Scientist: The target is proteasome assembly chaperone 3 from Mucoromycotina. The site spans several helices, a loop region and a short stretch of strand.

The target sequence is: MTSNNEKFPVTNKQAARIVQGLHTEVLVSGFKDKIFVVVTQYGRIGSLINTTFDIPPNLARSPSTVPTTSKFLMNSAATELSDLYLLYAASVSRAIATSNPRESRPVVLGIALKDTGDIQKRKELYENIMEMIRDTIA

The starting antibody Fv is: VH: EVQLVQSGAEVKKPGSSVKVSCKASGYTYFLLYISWVRQAPGQGLEWMGEINVYDGDAYYAQKFQGRVTITADESTSTAYMELSSLRSEDTAVYYCARLNYVSDYLDYWGQGTLVTVSS VL: NFMLTQPHSVSESPGKTVTISCTRSSGNIADYYVQWYQQRPGSAPTTVIYRDDNRPSGVPDRFSGSIDSSSNSASLTISGLKTEDEADYYCQSNDYSIHYYVFGGGTKLTVL

Predicted starting complex, target first:
């Protein structure tokens, strides 16, 4: 039980950059009971995915491989895009766990990407977004 | 579709080393974990270790610690497993398999590489 | 460390149902995911069940998985058996604290 005077202000950190000619934004907001993350190239949330840690990250040998469970809350995309967004949900939650292995809050991801289907472009975008996320949560 | 293609069969003498390759293609994700699993003739599956192809971090089963080295080349999406100080009991089919990063199971398997250790 | 114990062999007639058990030696099996792999002679394994009871795309729904916490075991159930189901079946689980994967000893399924 934490002390009775501990209030956690809402922490908000954000970044933006141009990736492959597209304005790309990330936002990380910490709430008492969840971490809200936005990754967007449309200036809006898009799909919502809730991710929970199946075990506390500090009990895994590596927080970067902690098992997670992700479920769409809104606007599940069909087919390949849905799988790509689930990859981001797992990756973002594990990056947060790596930064703070005692983190136990679920991570809610709002994501909207201008996906072309091209694998090399997907890889480059992913690397940029994850770098932005790691820098933002650091 | 994800495919894992392994290098060909090898015949080795005791005390030597073997290096098996596993090239991944057709994947839609960048986070590529490759596990190595072996199967001696008439025996079950035995996990040897795995590697994160992106950062090169490798994990090994204790039984193989010190004899196995797992490496990767991200630019070619290829993982390598090298087993040293070979003995006759290392005769086995060596499989690589991709770990599904989201669901944490081995979802695609290579065709296997037979390594025979005989004098 | 833990072990996964499977029967050495099982057999059943085409059209019938077979169940293959997988018992965990320590730790509660319900706290860890169980996978099932099928291996036909001369072939690489393929996944038929992941995370206890999920089927990968292309695996027929006559394959199902379940967990029984009271016996600390997982089960693979194959209904409507076909001759092509004749294979070796391996369960697999892990221990997250040591990043270690354990396979069961395997079960040879014979379809009469």
């Amino acid at each position: 039980m934490t002390s009775n005077n501990e209030k956690f202000p809402v922490t908000n950190k954000q970044a933006a950059r141009i990736v492959q000619g597209l304005h790309t934004e990330v936002l990380v907001s910490g709430f008492k009971d969840k971490i809200f993350v936005v990754v967007t190239q449309y200036g809006r949330i898009g799909s919502l995915i809730n991710t929970t840690f199946d075990i506390p990250p500090n009990l895994a040998r590596s927080p970067s491989t902690v098992p997670t469970t992700s479920k769409f809350l809104m606007n599940s995309a069909a087919t390949e895009l849905s799988d790509l967004y689930l990859l981001y949900a797992a990756s973002v939650s594990r990056a947060i766990a790596t930064s703070n292995p005692r983190e136990s809050r679920p991570v809610v991801l709002g994501i909207a990407l201008k996906d072309t289907g091209d694998i090399q472009k997907r890889k480059e975008l992913y690397e940029n977004i994850m770098e932005m996320i790691r820098d933002t949560i650091a | 579709e994800v495919q894992l293609v392994q290098s060909g069969a090898e015949v080795k003498k005791p005390g030597s080393s073997v290096k098996v390759s596993c090239k991944a293609s057709g994947y839609t994700y960048f986070l590529l974990y490759i596990s190595w699993v072996r199967q001696a003739p008439g025996q079950g599956l035995e996990w040897m270790g795995e590697i994160n192809v992106y950062d090169g971090d490798a994990y090994y089963a204790q039984k193989f610690q010190g004899r196995v080295t797992i490496t990767a080349d991200e630019s070619t999406s290829t993982a390598y497993m090298e087993l040293s100080s070979l003995r006759s009991e290392d005769t086995a089919v060596y499989y690589c398999a991709r770990l599904n990063y989201v669901s944490d199971y081995l979802d695609y398997w290579g065709q296997g590489t037979l390594v025979t250790v005989s004098s | 460390n833990f072990m996964l114990t499977q029967p050495h062999s099982v057999s059943e007639s085409p059209g019938k149902t077979v169940t293959i058990s997988c018992t965990r030696s320590s730790g509660n099996i319900a706290d860890y995911y169980v996978q099932w792999y099928q291996q036909r002679p001369g072939s690489a394994p393929t996944t038929v069940i992941y995370r206890d009871d999920n089927r990968p795309s292309g695996v027929p729904d006559r394959f199902s998985g379940s967990i029984d916490s009271s016996s600390n075991s997982a089960s693979l159930t194959i209904s409507g058996l076909k001759t092509e189901d004749e294979a070796d079946y391996y369960c697999q689980s892990n221990d997250y604290s040591i990043h270690y994967y354990v396979f069961g000893g395997g079960t040879k399924l014979t379809v009469l």

Colleague: Numbering is sequential along each chain. The structures, and every mutation's effect on binding, are computed predictions rather than measurements.

Scientist: Is binding gained or reduced with heavy-chain Y101A and light-chain Y96N?

Colleague: Greatly reduced, in the prediction. Heavy-chain Y101 lies against target L87, A90, S91 and R94, and light-chain Y96 against target I55 and P67. Removing both rings probably sacrifices that packing, and no reliable pose emerges.

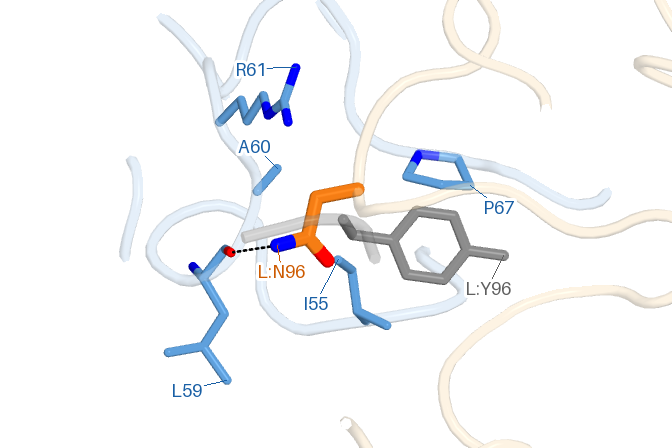
Light-chain Y96N near target I55, R61 and P67, with the old side chain gray, the new one orange and target residues blue. In every panel, a dashed line is a polar contact in that particular model; the text follows the consensus of the predictions, so the two can differ.

Scientist: Is the interaction likely to be reinforced by light-chain R51Y and Y96F?

Colleague: No, likely severely undermined. Light-chain R51 hydrogen-bonds to the backbone of target T68, which tyrosine may not manage. Phenylalanine keeps the ring at 96, but the pose is too uncertain to explain the loss.

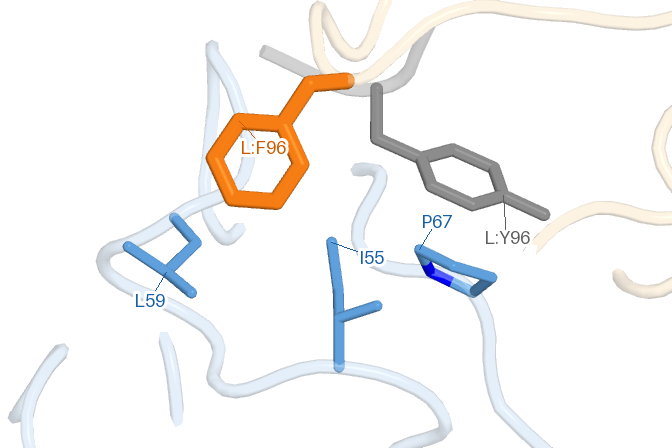
Light-chain Y96F, overlaid on the earlier pose, near target I55, L59 and P67.

Scientist: True or false: with heavy-chain D104N and light-chain D31N, the candidate no longer binds as well as the incumbent, our best so far.

Colleague: False; it is predicted to bind far better, and both mutations carry forward. Heavy-chain N104 trades a salt bridge with target R94 for a hydrogen bond and packs against target P67. A neutral amide may be easier to bury there. Heavy-chain Y27 also gains contact with target I119. Light-chain 31 has no steady contact either way, though its contribution isn't isolated.

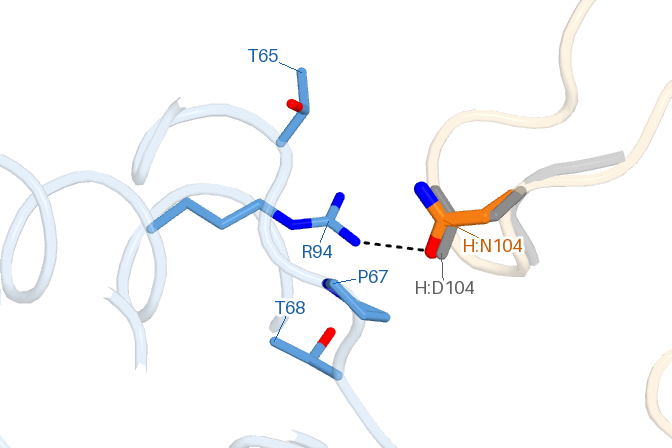
Heavy-chain D104N near target P67 and R94.

Scientist: Do heavy-chain Y27D and light-chain Y96D raise or reduce binding?

Colleague: They sharply reduce predicted binding. Heavy-chain D27 only grazes target I119. Light-chain D96 touches target R61 but loses the backbone hydrogen bond to it, along with the packing on target I55 and P67. Short, charged side chains seem poor partners for these nonpolar surfaces.

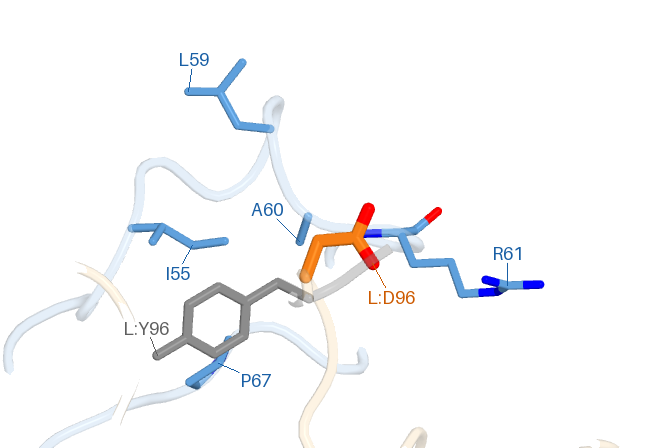
Light-chain Y96D near target I55, R61 and P67.

Scientist: Are heavy-chain T28Y and light-chain Y96T likely to reinforce the interaction?

Colleague: No, they likely undermine it badly. Heavy-chain 28 loses its contact with target E80 and its backbone hydrogen bond to target R122. Light-chain T96 still bonds to target R61, but leaves target I55 and P67 for L59 and A60. New polar contacts elsewhere apparently cannot compensate.

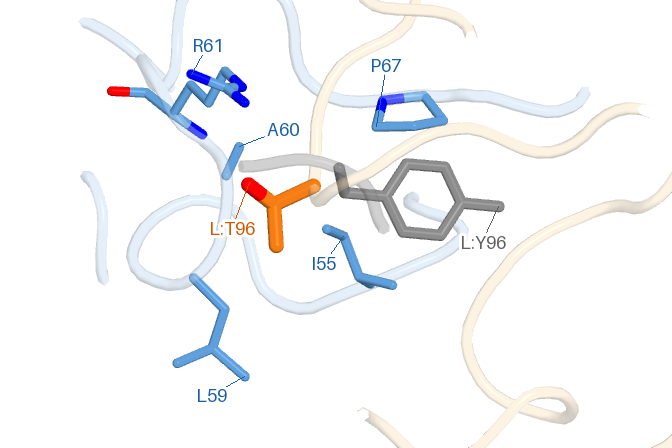
Light-chain Y96T near target I55, L59, A60 and P67.

Scientist: True or false: heavy-chain F30Q and light-chain R51N leave binding weaker than the incumbent's.

Colleague: True, it is modelled as much weaker, with no dependable pose. Heavy-chain F30 nestles among target L87, R122, K123 and Y126, while the incumbent's light-chain R51 forms a salt bridge with target D54. The amides offer neither ring nor charge, and either loss could matter.

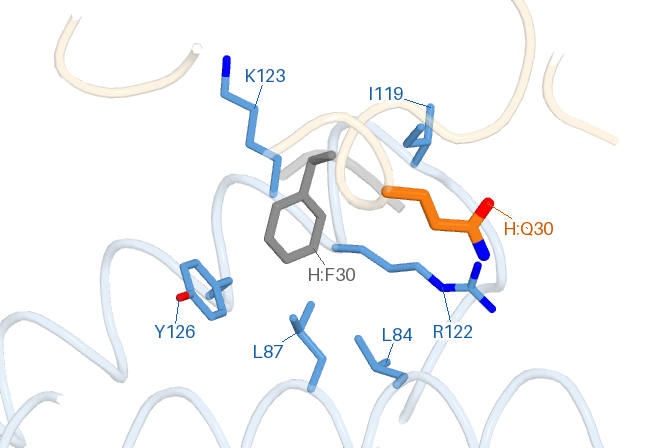
Heavy-chain F30Q, overlaid on the earlier pose, near target L87, R122, K123 and Y126.

Scientist: Should heavy-chain T28L and light-chain Y33R strengthen the interaction?

Colleague: No, they are expected to weaken it. Heavy-chain L28 keeps threonine's contacts. Light-chain R33 forms a salt bridge with target D54, replacing tyrosine's hydrogen bond and packing, but heavy-chain Y27 loses target I119 and heavy-chain Y101 its bond to target S64. Charge pairing may not repay those losses.

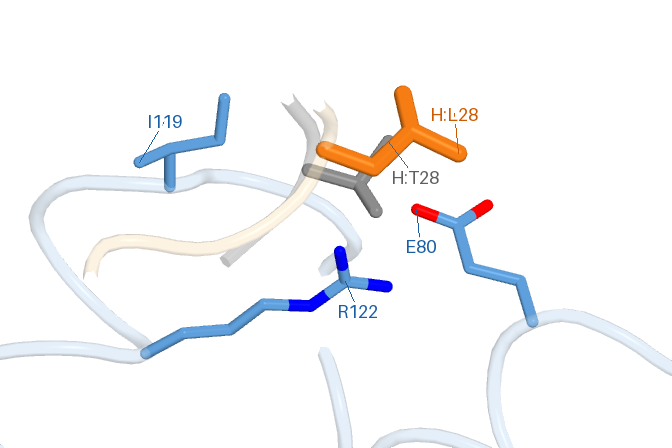
Heavy-chain T28L near target E80 and R122.

Scientist: True or false: with heavy-chain T28N and light-chain I98W, binding falls short of the incumbent's.

Colleague: True, predicted binding is weaker. Heavy-chain N28 still engages target E80 and R122. Light-chain I98 only brushes target R61, and tryptophan finds no lasting partner. These small differences don't explain the decline.

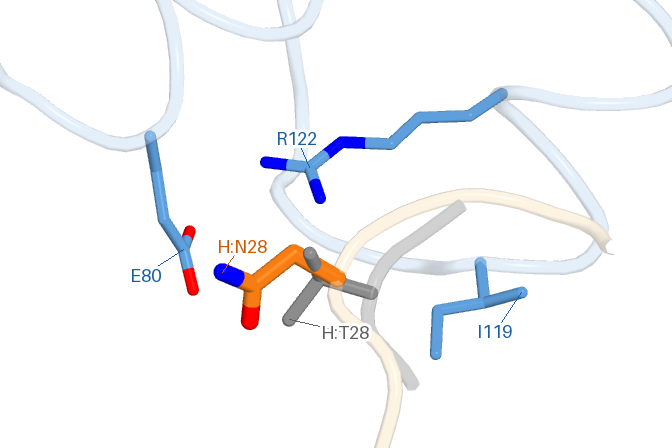
Heavy-chain T28N near target E80 and R122.

Scientist: Is binding gained or reduced with heavy-chain Y33L and V102A?

Colleague: Computed binding is greatly reduced, and the pose becomes uncertain. Heavy-chain Y33 rests on target T65, and heavy-chain V102 on target L86. Both replacements are hydrophobic but smaller, so they may not reach those partners.

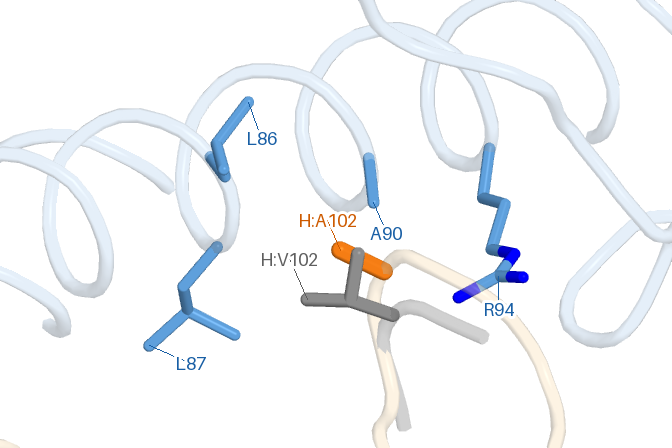
Heavy-chain V102A near target L86 and L87.

Scientist: Is the interaction likely to be reinforced by heavy-chain Y54L and light-chain Y100L?

Colleague: Yes, likely reinforced, and this candidate becomes the incumbent. Heavy-chain 54 keeps target K123 and shifts from target E127 to Y126, whose ring plausibly suits leucine. Light-chain 100 lets go of target R61, while light-chain Y96 and H99 gain packing on target A60 and S62, respectively. Either mutation could be responsible.

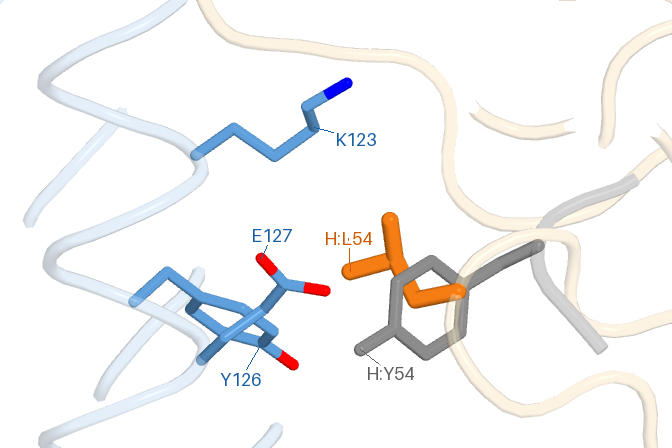
Heavy-chain Y54L near target K123, Y126 and E127.

Scientist: True or false: with light-chain Y33N and S97I, the candidate binds less well than this incumbent.

Colleague: True, far less well in the prediction. Light-chain Y33 hydrogen-bonds to target D54 and packs against it and target P67, whereas the shorter asparagine merely skims that proline. Light-chain I97 makes fuller contact with target R61 than serine does, apparently without making up the difference.

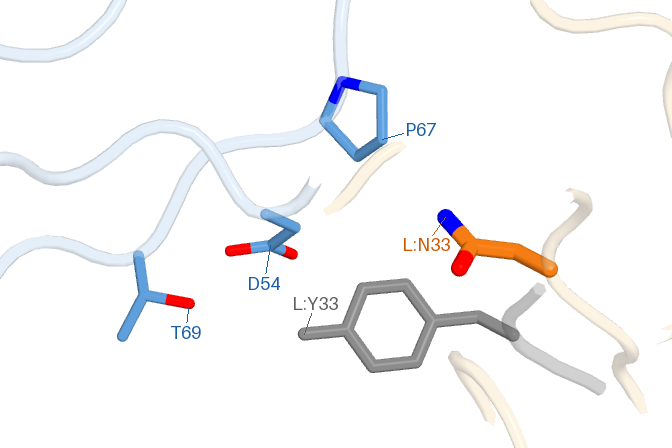
Light-chain Y33N near target D54 and P67.

Scientist: Does binding rise or fall with heavy-chain L54Y and N104D?

Colleague: Predicted binding falls steeply. Both restore starting residues: tyrosine gives up target Y126, and aspartate regains the salt bridge with target R94 but loses target P67 and a hydrogen bond to target T65's backbone. Since the earlier light-chain mutations remain, at least one of these heavy-chain positions matters.

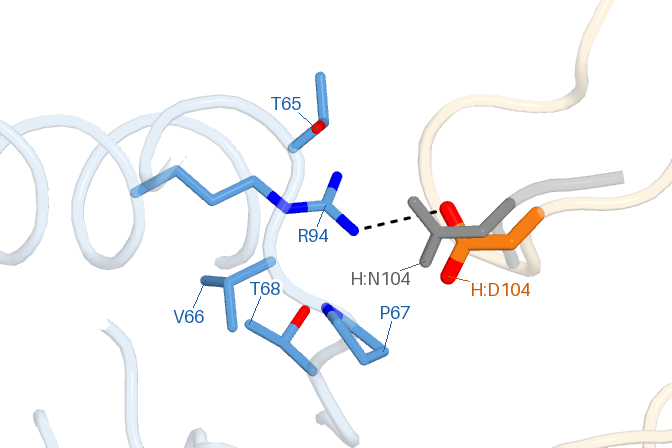
Heavy-chain N104D near target T65, P67 and R94.

Scientist: Are heavy-chain F30Q and Y101E likely to strengthen the interaction?

Colleague: No, they likely weaken it drastically, leaving no trustworthy pose. Both original rings touch target L87. Glutamate could in principle pair with target R94, but two polar replacements probably cover the leucine poorly.

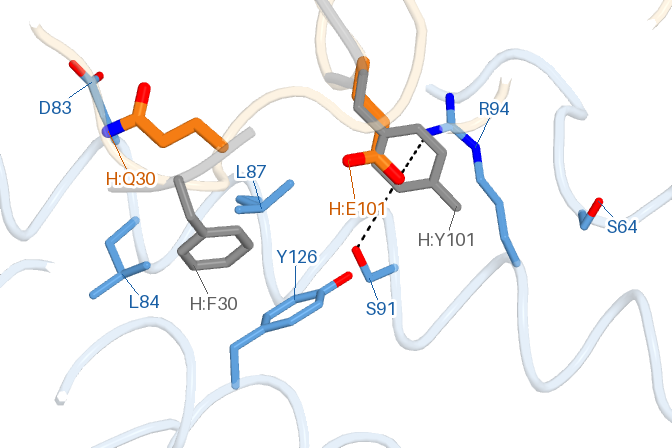
Heavy-chain Y101E and F30Q near target L87, R94 and Y126.

Scientist: True or false: with heavy-chain F30L and N104V, binding no longer matches the incumbent's.

Colleague: True, modelled binding is far weaker. Leucine keeps phenylalanine's partners, though neighbouring heavy-chain Y29 loses target L84 and L87. Valine cannot make asparagine's side-chain hydrogen bonds to target T65 and R94, suggesting that neutrality alone is insufficient at 104.

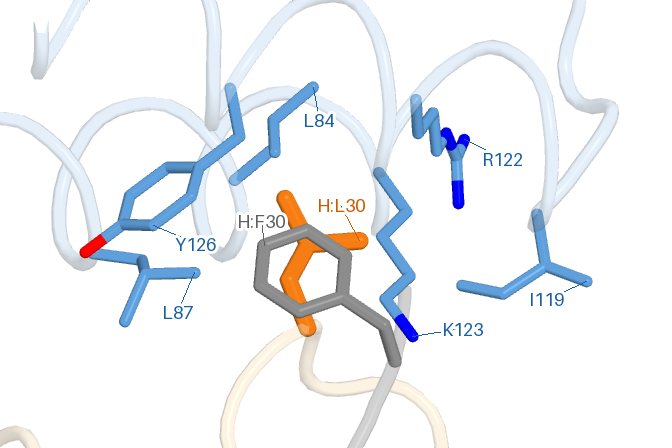
Heavy-chain F30L near target L84, L87 and Y126.

Scientist: Is binding gained or reduced with heavy-chain Y59M and light-chain S97L?

Colleague: Neither; it's predicted to be about unchanged, so the incumbent stays. Both original residues make only glancing contacts. Methionine now meets target R61 and leucine target L59, perhaps offset by packing lost at target D83 and K123.

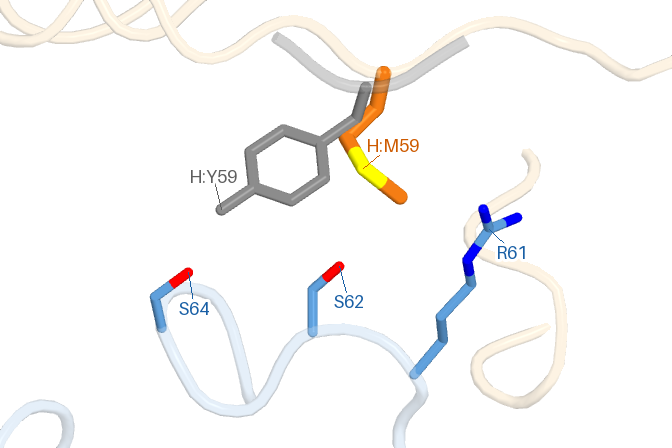
Heavy-chain Y59M near target R61, S62 and S64.

Scientist: Is the interaction likely to be reinforced by heavy-chain V102M and light-chain H99Y?

Colleague: No, likely heavily undermined. Heavy-chain V102 fits against target L86 and L87, while light-chain H99 touches target R61 and hydrogen-bonds to target S62. Larger residues may crowd these spots, but without a reliable pose that is conjecture.

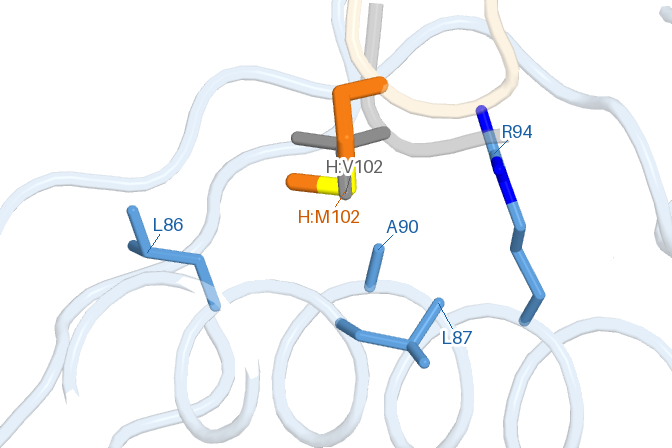
Heavy-chain V102M near target L86 and L87.

Scientist: Which candidate is best overall?

Colleague: The one carrying heavy-chain Y54L and D104N with light-chain D31N and Y100L. It is predicted to bind far better than the start, with a confidently modelled interface.

Its sequence is: VH: EVQLVQSGAEVKKPGSSVKVSCKASGYTYFLLYISWVRQAPGQGLEWMGEINVLDGDAYYAQKFQGRVTITADESTSTAYMELSSLRSEDTAVYYCARLNYVSNYLDYWGQGTLVTVSS VL: NFMLTQPHSVSESPGKTVTISCTRSSGNIANYYVQWYQQRPGSAPTTVIYRDDNRPSGVPDRFSGSIDSSSNSASLTISGLKTEDEADYYCQSNDYSIHLYVFGGGTKLTVL

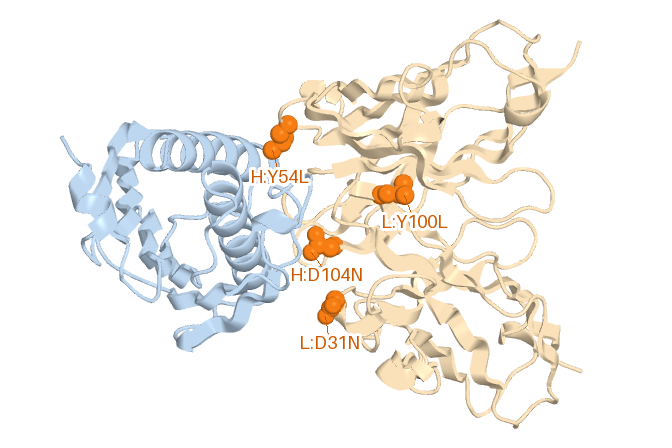
The final complex, target pale blue and binder pale orange, with side chains that differ from the start as orange spheres.

Scientist: What does this target want from a binder?

Colleague: The predictions favor hydrophobic cover on the helices: aromatic heavy-chain F30 and Y101 around target L87, compact heavy-chain V102 against target L86, and heavy-chain L54 beside target Y126. Between target T65, P67 and R94, they favor a neutral hydrogen-bonding residue, heavy-chain N104.

Along the target's loop, they favor light-chain Y33 and R51 at target D54, light-chain Y96 over target I55 and P67, and light-chain H99 at target S62. They disfavor replacing those rings with small polar residues, resizing heavy-chain V102, or trading packing for a salt bridge. Because the mutations come in pairs, each single-position preference remains an inference.